Scientist: The target is Fffdb596-a682-419e-947d-cf7e28dbb15f, from Chaetomiaceae.

Target sequence: MSRRNVLDFADQFVPFVPVAVQAHHLVNHLLQSGCDWGRLYGEALRGWFLANHGSDEERWFDAIISELKWRG

Starting antibody Fv: VH: QVKLVESGGGVVQPGRSLRLSCEASGFTVSKYDIHWVRQAPGKGLEWVAVIFGNGDEKYYADSVKGRFTISRDNSKNTVFMQMDSLRAEDTAVYYCHRYEVDGGQLIPYWGQGTLVTVSS VL: DIQMTQSPSTLSASVGDRVTITCRASQSIGNTLAWYQQKAGKAPKLLIYKASRLASGVPSRFSGSGSETDFTLTISSLQPDDVATYYCQQYYSYTWTFGQGTKVEIK

A model of the two together, with the target as the first chain:
């Protein structure tokens, strides 16, 4: 199976909804579904690091990181 | 505060083994990718290996594949690097390294390094 | 592995000079490139990431440019504190690679 992150922006994007709202709902959904907090955080960091500065992907992963840091 | 401390370096003969430790404090080691980067005396930086946060995924530089093994013990908050079949070319200061993102900014952390000398 | 080739290997310049260091990747890496400064006996210090984004606390005389395969680090006015070895590094793949380094000296 090829590497596929649960935070893949292309699979999760919903137009016309602010990215912070999308991140909040996705993180809640994934944590409630039993995804490990640390896995999500690691995926978000790797995604942010690889994303072009100023891109939608960078903002997406930054929103995920912020949400996960807030929850602890 | 975030801190990384390497240990386990020393002088060994070629063909022997060493185990390096990278002890983390101020953060949970399993939440972050932890890298090893080395530097031979008077030479450039060389990336060696990574272990992913909360995963078993590990990647190695071609120069160390099959000889080095990165691992993590979460109960000790420590990453290890087992170095087998050591060669003179492995002589270097070994750093452990991680990064995080805070406020949209990349923040790197480095340990002080531990010296490995492989010589007869 | 993605090979990173820096030039020059050594550079001597006067205080106040504009200094340019180049880095070429063996394949396209987009903008997934970082620049590091390293002084003797110290761990590397991040200067630039994402090819052109200045890291926190780095003086504005440092700038990065380029994309895909060709990248440049520029010091607009060389200062004595800038005596160091500089490395580019790709993080496009999970297997990072560094350039061989450029040693910058004051004449």
């Amino acid at each position: 199976m090829s590497r596929r992150n649960v935070l893949d922006f292309a699979d999760q994007f919903v137009p016309f909804v602010p990215v912070a709202v999308q991140a909040h709902h996705l993180v809640n959904h994934l944590l409630q579904s039993g995804c490990d907090w640390g896995r999500l955080y690691g995926e978000a960091l790797r995604g942010w690091f690889l994303a072009n500065h100023g891109s939608d992907e960078e903002r997406w992963f930054d929103a995920i990181i912020s949400e996960l840091k807030w929850r602890g | 505060q975030v801190k990384l401390v390497e240990s386990g370096g020393g002088v060994v003969q070629p063909g022997r083994s060493l185990r390096l430790s990278c002890e983390a404090s101020g953060f949970t080691v399993s939440k972050y990718d932890i890298h090893w980067v080395r530097q031979a005396p008077g030479k450039g930086l060389e990336w060696v290996a990574v272990i992913f946060g909360n995963g078993d995924e590990k990647y190695y530089a071609d120069s160390v594949k099959g000889r080095f093994t990165i691992s993590r013990d979460n109960s000790k908050n420590t990453v290890f690097m087992q170095m087998d079949s050591l060669r003179a070319e492995d002589t270097a200061v070994y750093y452990c390294h991680r990064y995080e993102v805070d406020g949209g900014q990349l923040i790197p952390y480095w340990g002080q390094g531990t010296l490995v000398t492989v010589s007869s | 592995d993605i090979q990173m080739t820096q030039s020059p290997s050594t550079l001597s310049a006067s205080v106040g000079d504009r200094v340019t260091i180049t880095c070429r990747a063996s394949q396209s890496i987009g903008n997934t490139l970082a620049w590091y400064q390293q002084k003797a006996g110290k761990a590397p210090k991040l200067l630039i990431y994402k090819a052109s984004r200045l890291a926190s606390g780095v003086p504005s005389r440092f700038s990065g440019s380029g994309s895909e395969t060709d990248f440049t680090l520029t010091i607009s006015s060389l200062q004595p504190d800038d005596v160091a070895t500089y490395y580019c590094q790709q993080y496009y793949s999970y297997t990072w690679t560094f350039g061989q380094g450029t040693k910058v000296e004051i004449k």

Colleague: Every structure and outcome we discuss is a computed prediction, and none comes from measurement.

Scientist: With H: and L: marking the antibody's heavy and light chains, target residues unprefixed, and each chain numbered sequentially, the first candidate is L:Y91L. This CDR-L3 tyrosine rests against the target's Phe49. What does leucine do?

Colleague: It scores above the start and becomes the running best. Leucine still meets Phe49, while H:Tyr32 gains contact with Trp37 and H:Glu100 forms a salt bridge with Lys69. H:Asp33 loses its salt bridge to Arg46, H:Phe52 leaves that arginine, and L:Asn31 leaves Asn52. The smaller side chain may let the antibody settle differently on the target.

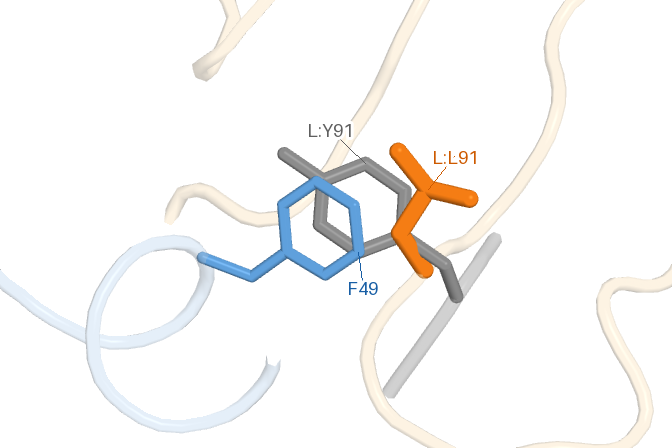
L:Y91L beside Phe49, with the old binder laid onto the new pose, the old side chain gray, the new one orange and the target blue. These views use one predicted model apiece and draw its polar contacts as dashes; the text goes by what most predictions agree on, which may be fewer bonds.

Scientist: Does L:L91V change anything, shortening the leucine that now touches Phe49?

Colleague: The predicted effect is neutral, so leucine stays. Valine also reaches Phe49, which suggests that either aliphatic side chain can serve here.

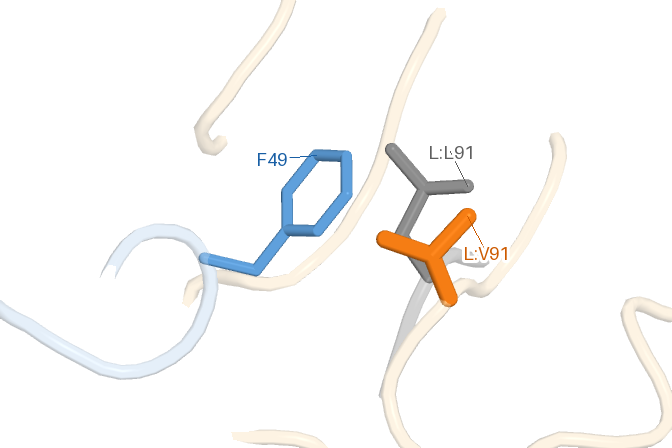
L:L91V next to the target's Phe49.

Scientist: In CDR-H3, H:Gly104 hydrogen-bonds to Asp62 through its backbone. What about H:G104M?

Colleague: It scores about level with the running best and is not kept. Methionine preserves the backbone bond and lies along Glu58, Arg59 and Asp62. These are charged residues, so a nonpolar side chain probably gains little by covering them.

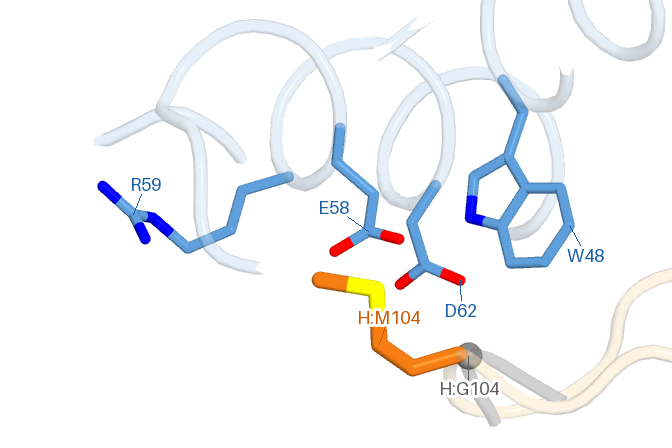
H:G104M with Trp48, Glu58, Arg59 and Asp62 of the target.

Scientist: L:Y49R replaces a framework tyrosine that leans on Trp48. How does it fare?

Colleague: It is a far poorer predicted binder. No reliable pose emerges, so the arginine's contacts cannot be described. Trading an aromatic ring for a flexible, charged side chain plausibly removes important support for Trp48.

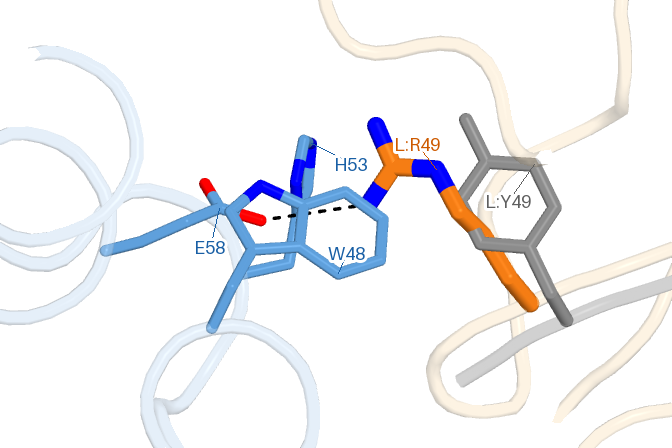
L:Y49R with the target's Trp48, His53 and Glu58.

Scientist: Next is H:V101H + L:T95L. The valine sits against Leu45, Trp48 and Ile65, with a backbone hydrogen bond to Lys69, while the threonine has no consistent target contact. What happens?

Colleague: The modelled interface deteriorates. Histidine adds hydrogen bonds to Trp48, Asp62 and, through its backbone, Tyr41, but leaves Leu45. H:Glu100 gains a bond to Tyr41 and stops packing against Lys69, and H:Gly104 loses its bond to Asp62. A polar ring may suit this hydrophobic patch poorly, though L:Leu95, also without a steady contact, could share the blame.

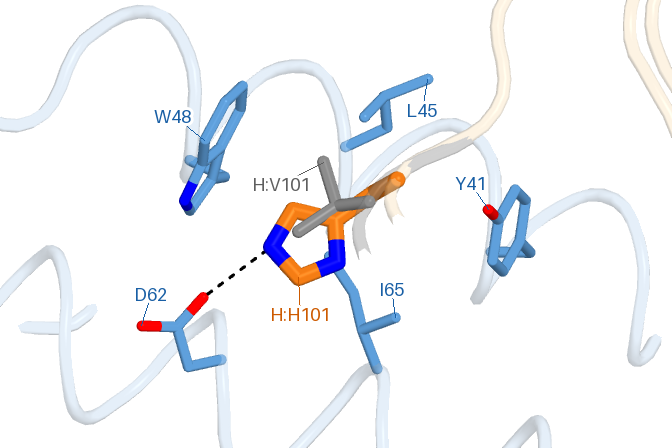
H:V101H among Tyr41, Leu45, Trp48, Asp62 and Ile65.

Scientist: H:Lys31 in CDR-H1 lies against Trp37 and hydrogen-bonds to the backbone of Gly72. What follows from H:K31L?

Colleague: It scores below the running best. Leucine keeps Trp37 but cannot make the Gly72 bond, which may be the cost. Other contacts shift too: H:Asn54 trades Arg39 for Asp36, H:Glu57 forms a salt bridge with Arg39, and L:Tyr94 replaces the L:Tyr92 backbone in bonding to Arg46.

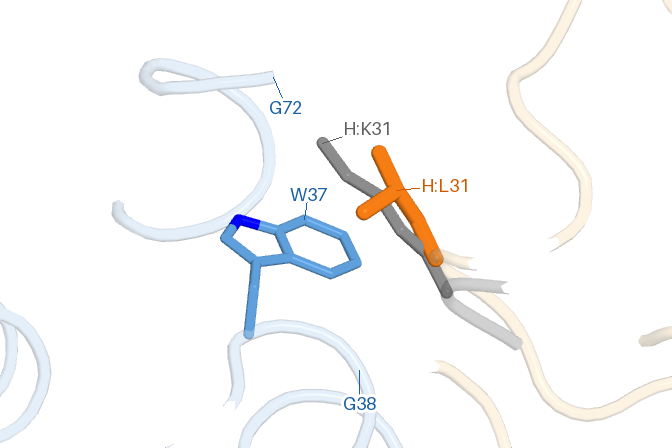
H:K31L near Trp37, Gly38 and Gly72.

Scientist: H:G104N returns to the glycine whose backbone bonds to Asp62. How does asparagine compare?

Colleague: The predicted effect is positive, and this becomes the running best. Asparagine retains the backbone bond, nestles against Glu58 and Asp62, and hydrogen-bonds to Trp48 and Glu58. Its short amide can both donate and accept hydrogen bonds, which seems to suit this polar spot.

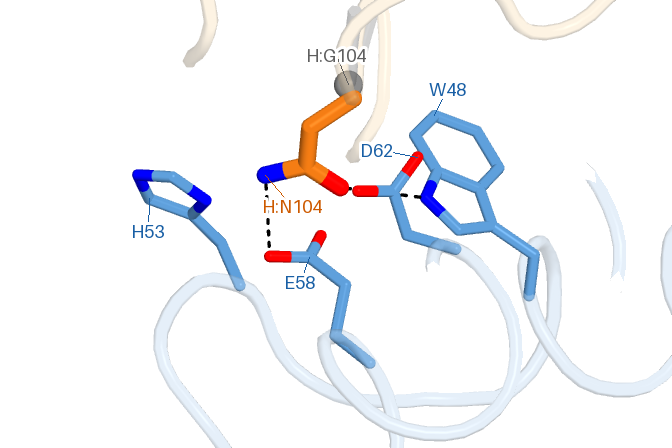
H:G104N with Trp48, His53, Glu58 and Asp62.

Scientist: What about H:V101A, trimming the valine that touches Leu45, Trp48 and Ile65?

Colleague: That candidate scores far below the running best. Alanine keeps Trp48 and has backbone bonds to Tyr41 and Lys69, but no longer reaches Leu45 or Ile65. Elsewhere, L:Thr32 and L:Lys50 pick up Phe49, and the lysine leaves His53. The likely problem is an underfilled hydrophobic patch once valine's branches are gone.

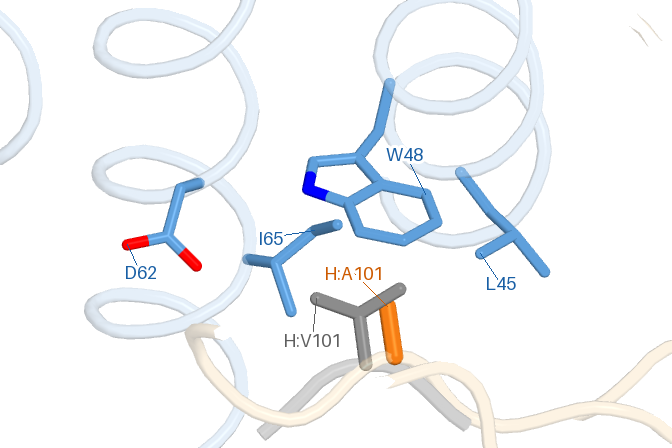
H:V101A alongside Leu45, Trp48, Asp62 and Ile65.

Scientist: H:Asn104 now bonds to Trp48, Glu58 and Asp62. What does H:N104Y give?

Colleague: A poorer predicted binder. Tyrosine spreads over Glu58, Arg59 and Asp62 and keeps the backbone bond, much as methionine does, but the bonds to Trp48 and Glu58 disappear. Extra surface apparently cannot replace them.

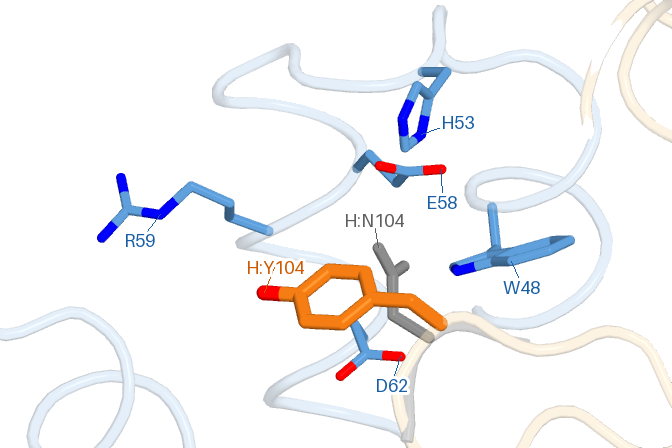
H:N104Y with Trp48, His53, Glu58, Arg59 and Asp62.

Scientist: And H:N104Q, where the amide that bonds to Trp48 and Glu58 moves out by one carbon?

Colleague: The predicted effect is strongly negative. Glutamine holds only Asp62, by packing and the backbone bond. Its amide probably overshoots asparagine's partners, although the contacts do not fully explain so large a drop.

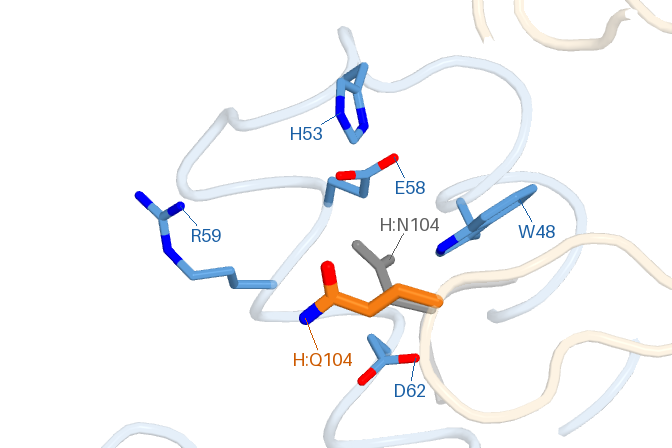
H:N104Q amid Trp48, His53, Glu58, Arg59 and Asp62.

Scientist: H:Arg98, at the base of CDR-H3, only grazes Tyr41. How does H:R98K do?

Colleague: It scores about the same, and arginine stays. Lysine makes no lasting target contact, and H:Asn54 loses touch with Arg39. Neither difference appears to matter much here.

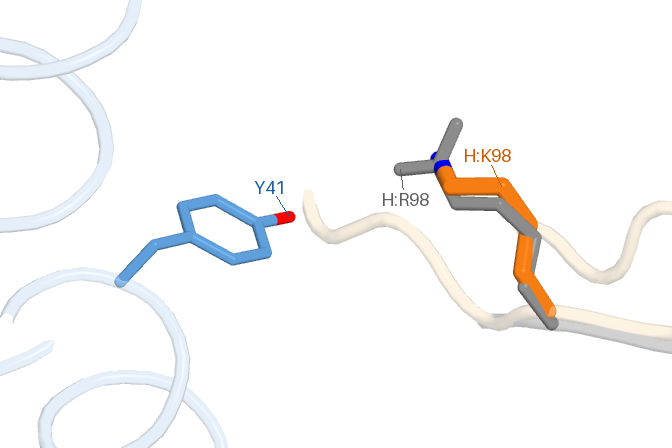
H:R98K and the target's Tyr41.

Scientist: H:Leu106, in the same loop, presses against Trp48 and Phe49. What is the effect of H:L106F?

Colleague: The modelled interface deteriorates. Phenylalanine touches the same residues, and L:Lys50 gains Phe49, so the contacts offer no clear explanation. The larger, rigid ring may fit less comfortably against these aromatics.

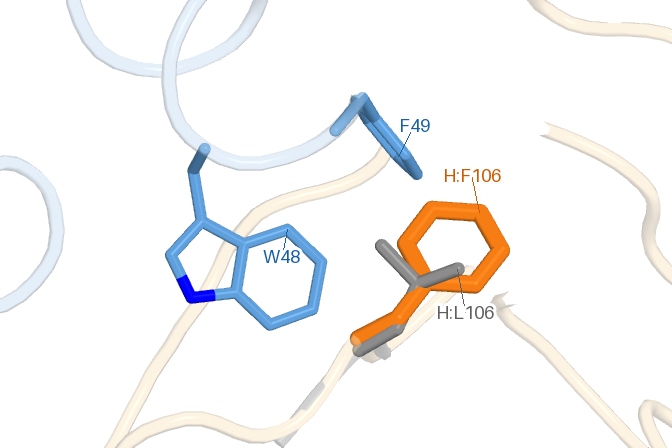
H:L106F beside Trp48 and Phe49.

Scientist: Consider H:N104S + L:T32S. The asparagine bonds to Trp48, Glu58 and Asp62, and the CDR-L1 threonine rests on Leu50. Where does that land?

Colleague: Far below the running best. H:Ser104 retains only a hydrogen bond to Asp62, while L:Ser32 gives up Leu50 and bonds to the Phe49 backbone. Both serines may be too small to do the previous jobs, but their effects cannot be separated.

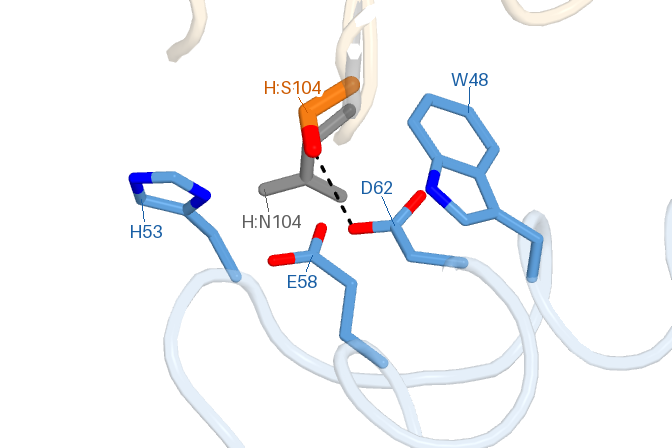
H:N104S near Trp48, His53, Glu58 and Asp62.

Scientist: In H:K31R + L:W96Y, the lysine contacts Trp37 and the Gly72 backbone, and the CDR-L3 tryptophan just brushes Phe49. What is the result?

Colleague: The modelled interface improves, and both mutations join the running best. Arginine keeps the Trp37 contact and the Gly72 bond, tyrosine still only skims Phe49, and L:Thr32 gains Phe49. Arginine might lie better against Trp37, or the smaller ring might let the light chain settle. The contacts change too little to say, and neither mutation can take the credit alone.

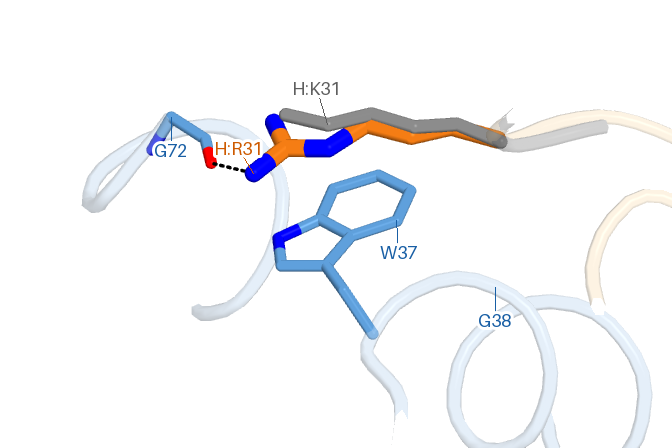
H:K31R with Trp37, Gly38 and Gly72.

Scientist: H:Gln105 has only a glancing contact with Trp48. What comes of H:Q105F?

Colleague: Predicted binding is essentially unchanged, so glutamine remains. The phenylalanine finds no steady partner on the target, presumably leaving its hydrophobic surface unused.

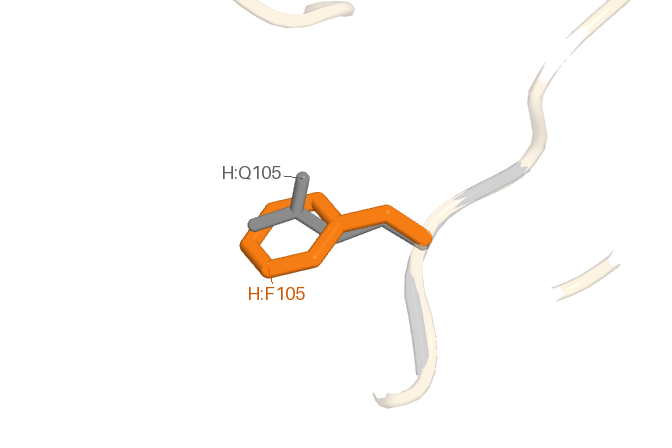
H:Q105F, with no target residue near enough to draw.

Scientist: H:R98L + H:L106V changes the arginine at the edge of Tyr41 and the leucine on Trp48 and Phe49. How does the pair compare?

Colleague: It is a poorer predicted binder. H:Leu98 has no stable target contact, and H:Val106 still meets both aromatics, but H:Tyr32 loses Trp37 and L:Thr32 loses Phe49. Valine may pack less fully, or removing the arginine may alter the loop's support; either could be responsible.

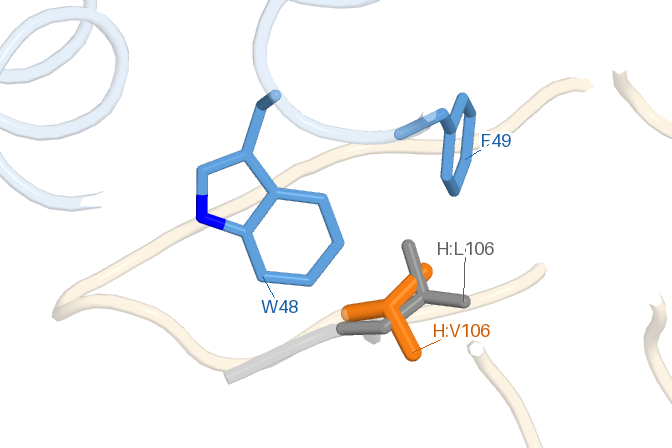
H:L106V next to Trp48 and Phe49.

Scientist: L:Thr32 now touches Phe49 and Leu50. What does L:T32F do there?

Colleague: The modelled interface deteriorates sharply. Phenylalanine keeps both partners and adds Ala51, so lost contacts are not the explanation. I suspect the ring is too bulky for a position so close to the target.

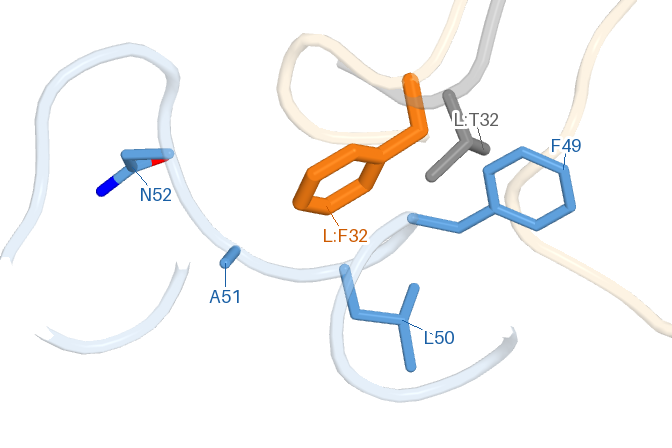
L:T32F with Phe49, Leu50, Ala51 and Asn52.

Scientist: H:Gly53 in CDR-H2 scarcely reaches Asp36 and Gly38. What about H:G53L?

Colleague: The predicted effect is negative. Leucine lies against Gly38 and H:Arg31 gains packing with Gly72, but H:Tyr32 loses Trp37, H:Asn54 loses Arg39 and L:Thr32 loses Phe49. The added bulk may nudge the antibody out of position.

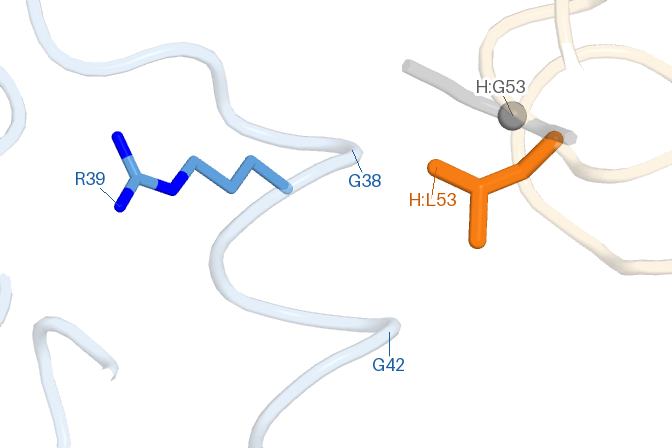
H:G53L near Gly38, Arg39 and Gly42.

Scientist: Which design is best overall?

Colleague: The one carrying H:K31R + H:G104N + L:Y91L + L:W96Y. It is a far better predicted binder than the start, and its interface is modelled with confidence.

Final sequence: VH: QVKLVESGGGVVQPGRSLRLSCEASGFTVSRYDIHWVRQAPGKGLEWVAVIFGNGDEKYYADSVKGRFTISRDNSKNTVFMQMDSLRAEDTAVYYCHRYEVDGNQLIPYWGQGTLVTVSS VL: DIQMTQSPSTLSASVGDRVTITCRASQSIGNTLAWYQQKAGKAPKLLIYKASRLASGVPSRFSGSGSETDFTLTISSLQPDDVATYYCQQLYSYTYTFGQGTKVEIK

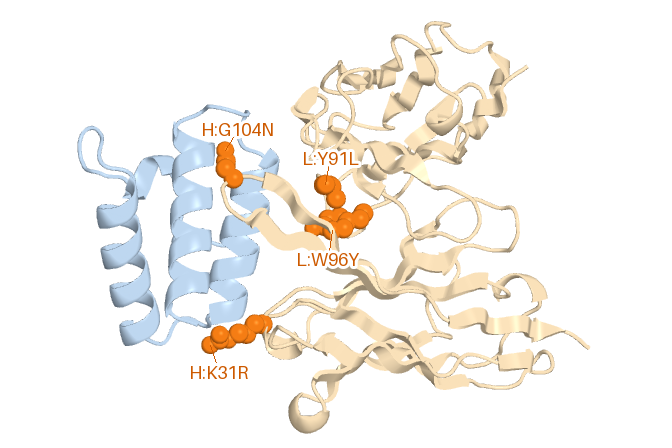
The whole final complex, with the target pale blue, the binder pale orange and side chains that differ from the start as orange spheres.

Scientist: So what does this target want from a binder?

Colleague: The predictions favor closely sized hydrophobic side chains around Trp48 and Phe49. H:Val101 spans Leu45, Trp48 and Ile65, H:Leu106 meets both aromatics, and L:Tyr49 supplies a ring against Trp48. Leucine or valine suits L:91 beside Phe49, and a compact threonine suits L:32.

Around that core, they favor polar groups with suitable reach. The clearest is H:Asn104, bonding to Trp48 and Glu58. At H:31 they favor a long donor that can lie on Trp37 and bond to Gly72, with arginine's advantage seen only alongside L:Tyr96. The model also retains salt bridges from H:Glu100 and H:Asp102 to Lys69, and from L:Lys50 to Glu58, though no candidate mutates those residues.

They disfavor shrinking H:Val101 to alanine, putting arginine at L:49, lengthening the amide at H:104, and adding bulk at L:32, H:53 or H:106. Touching more of the target is not enough: the predictions favor side chains whose size and chemistry match the spot they occupy.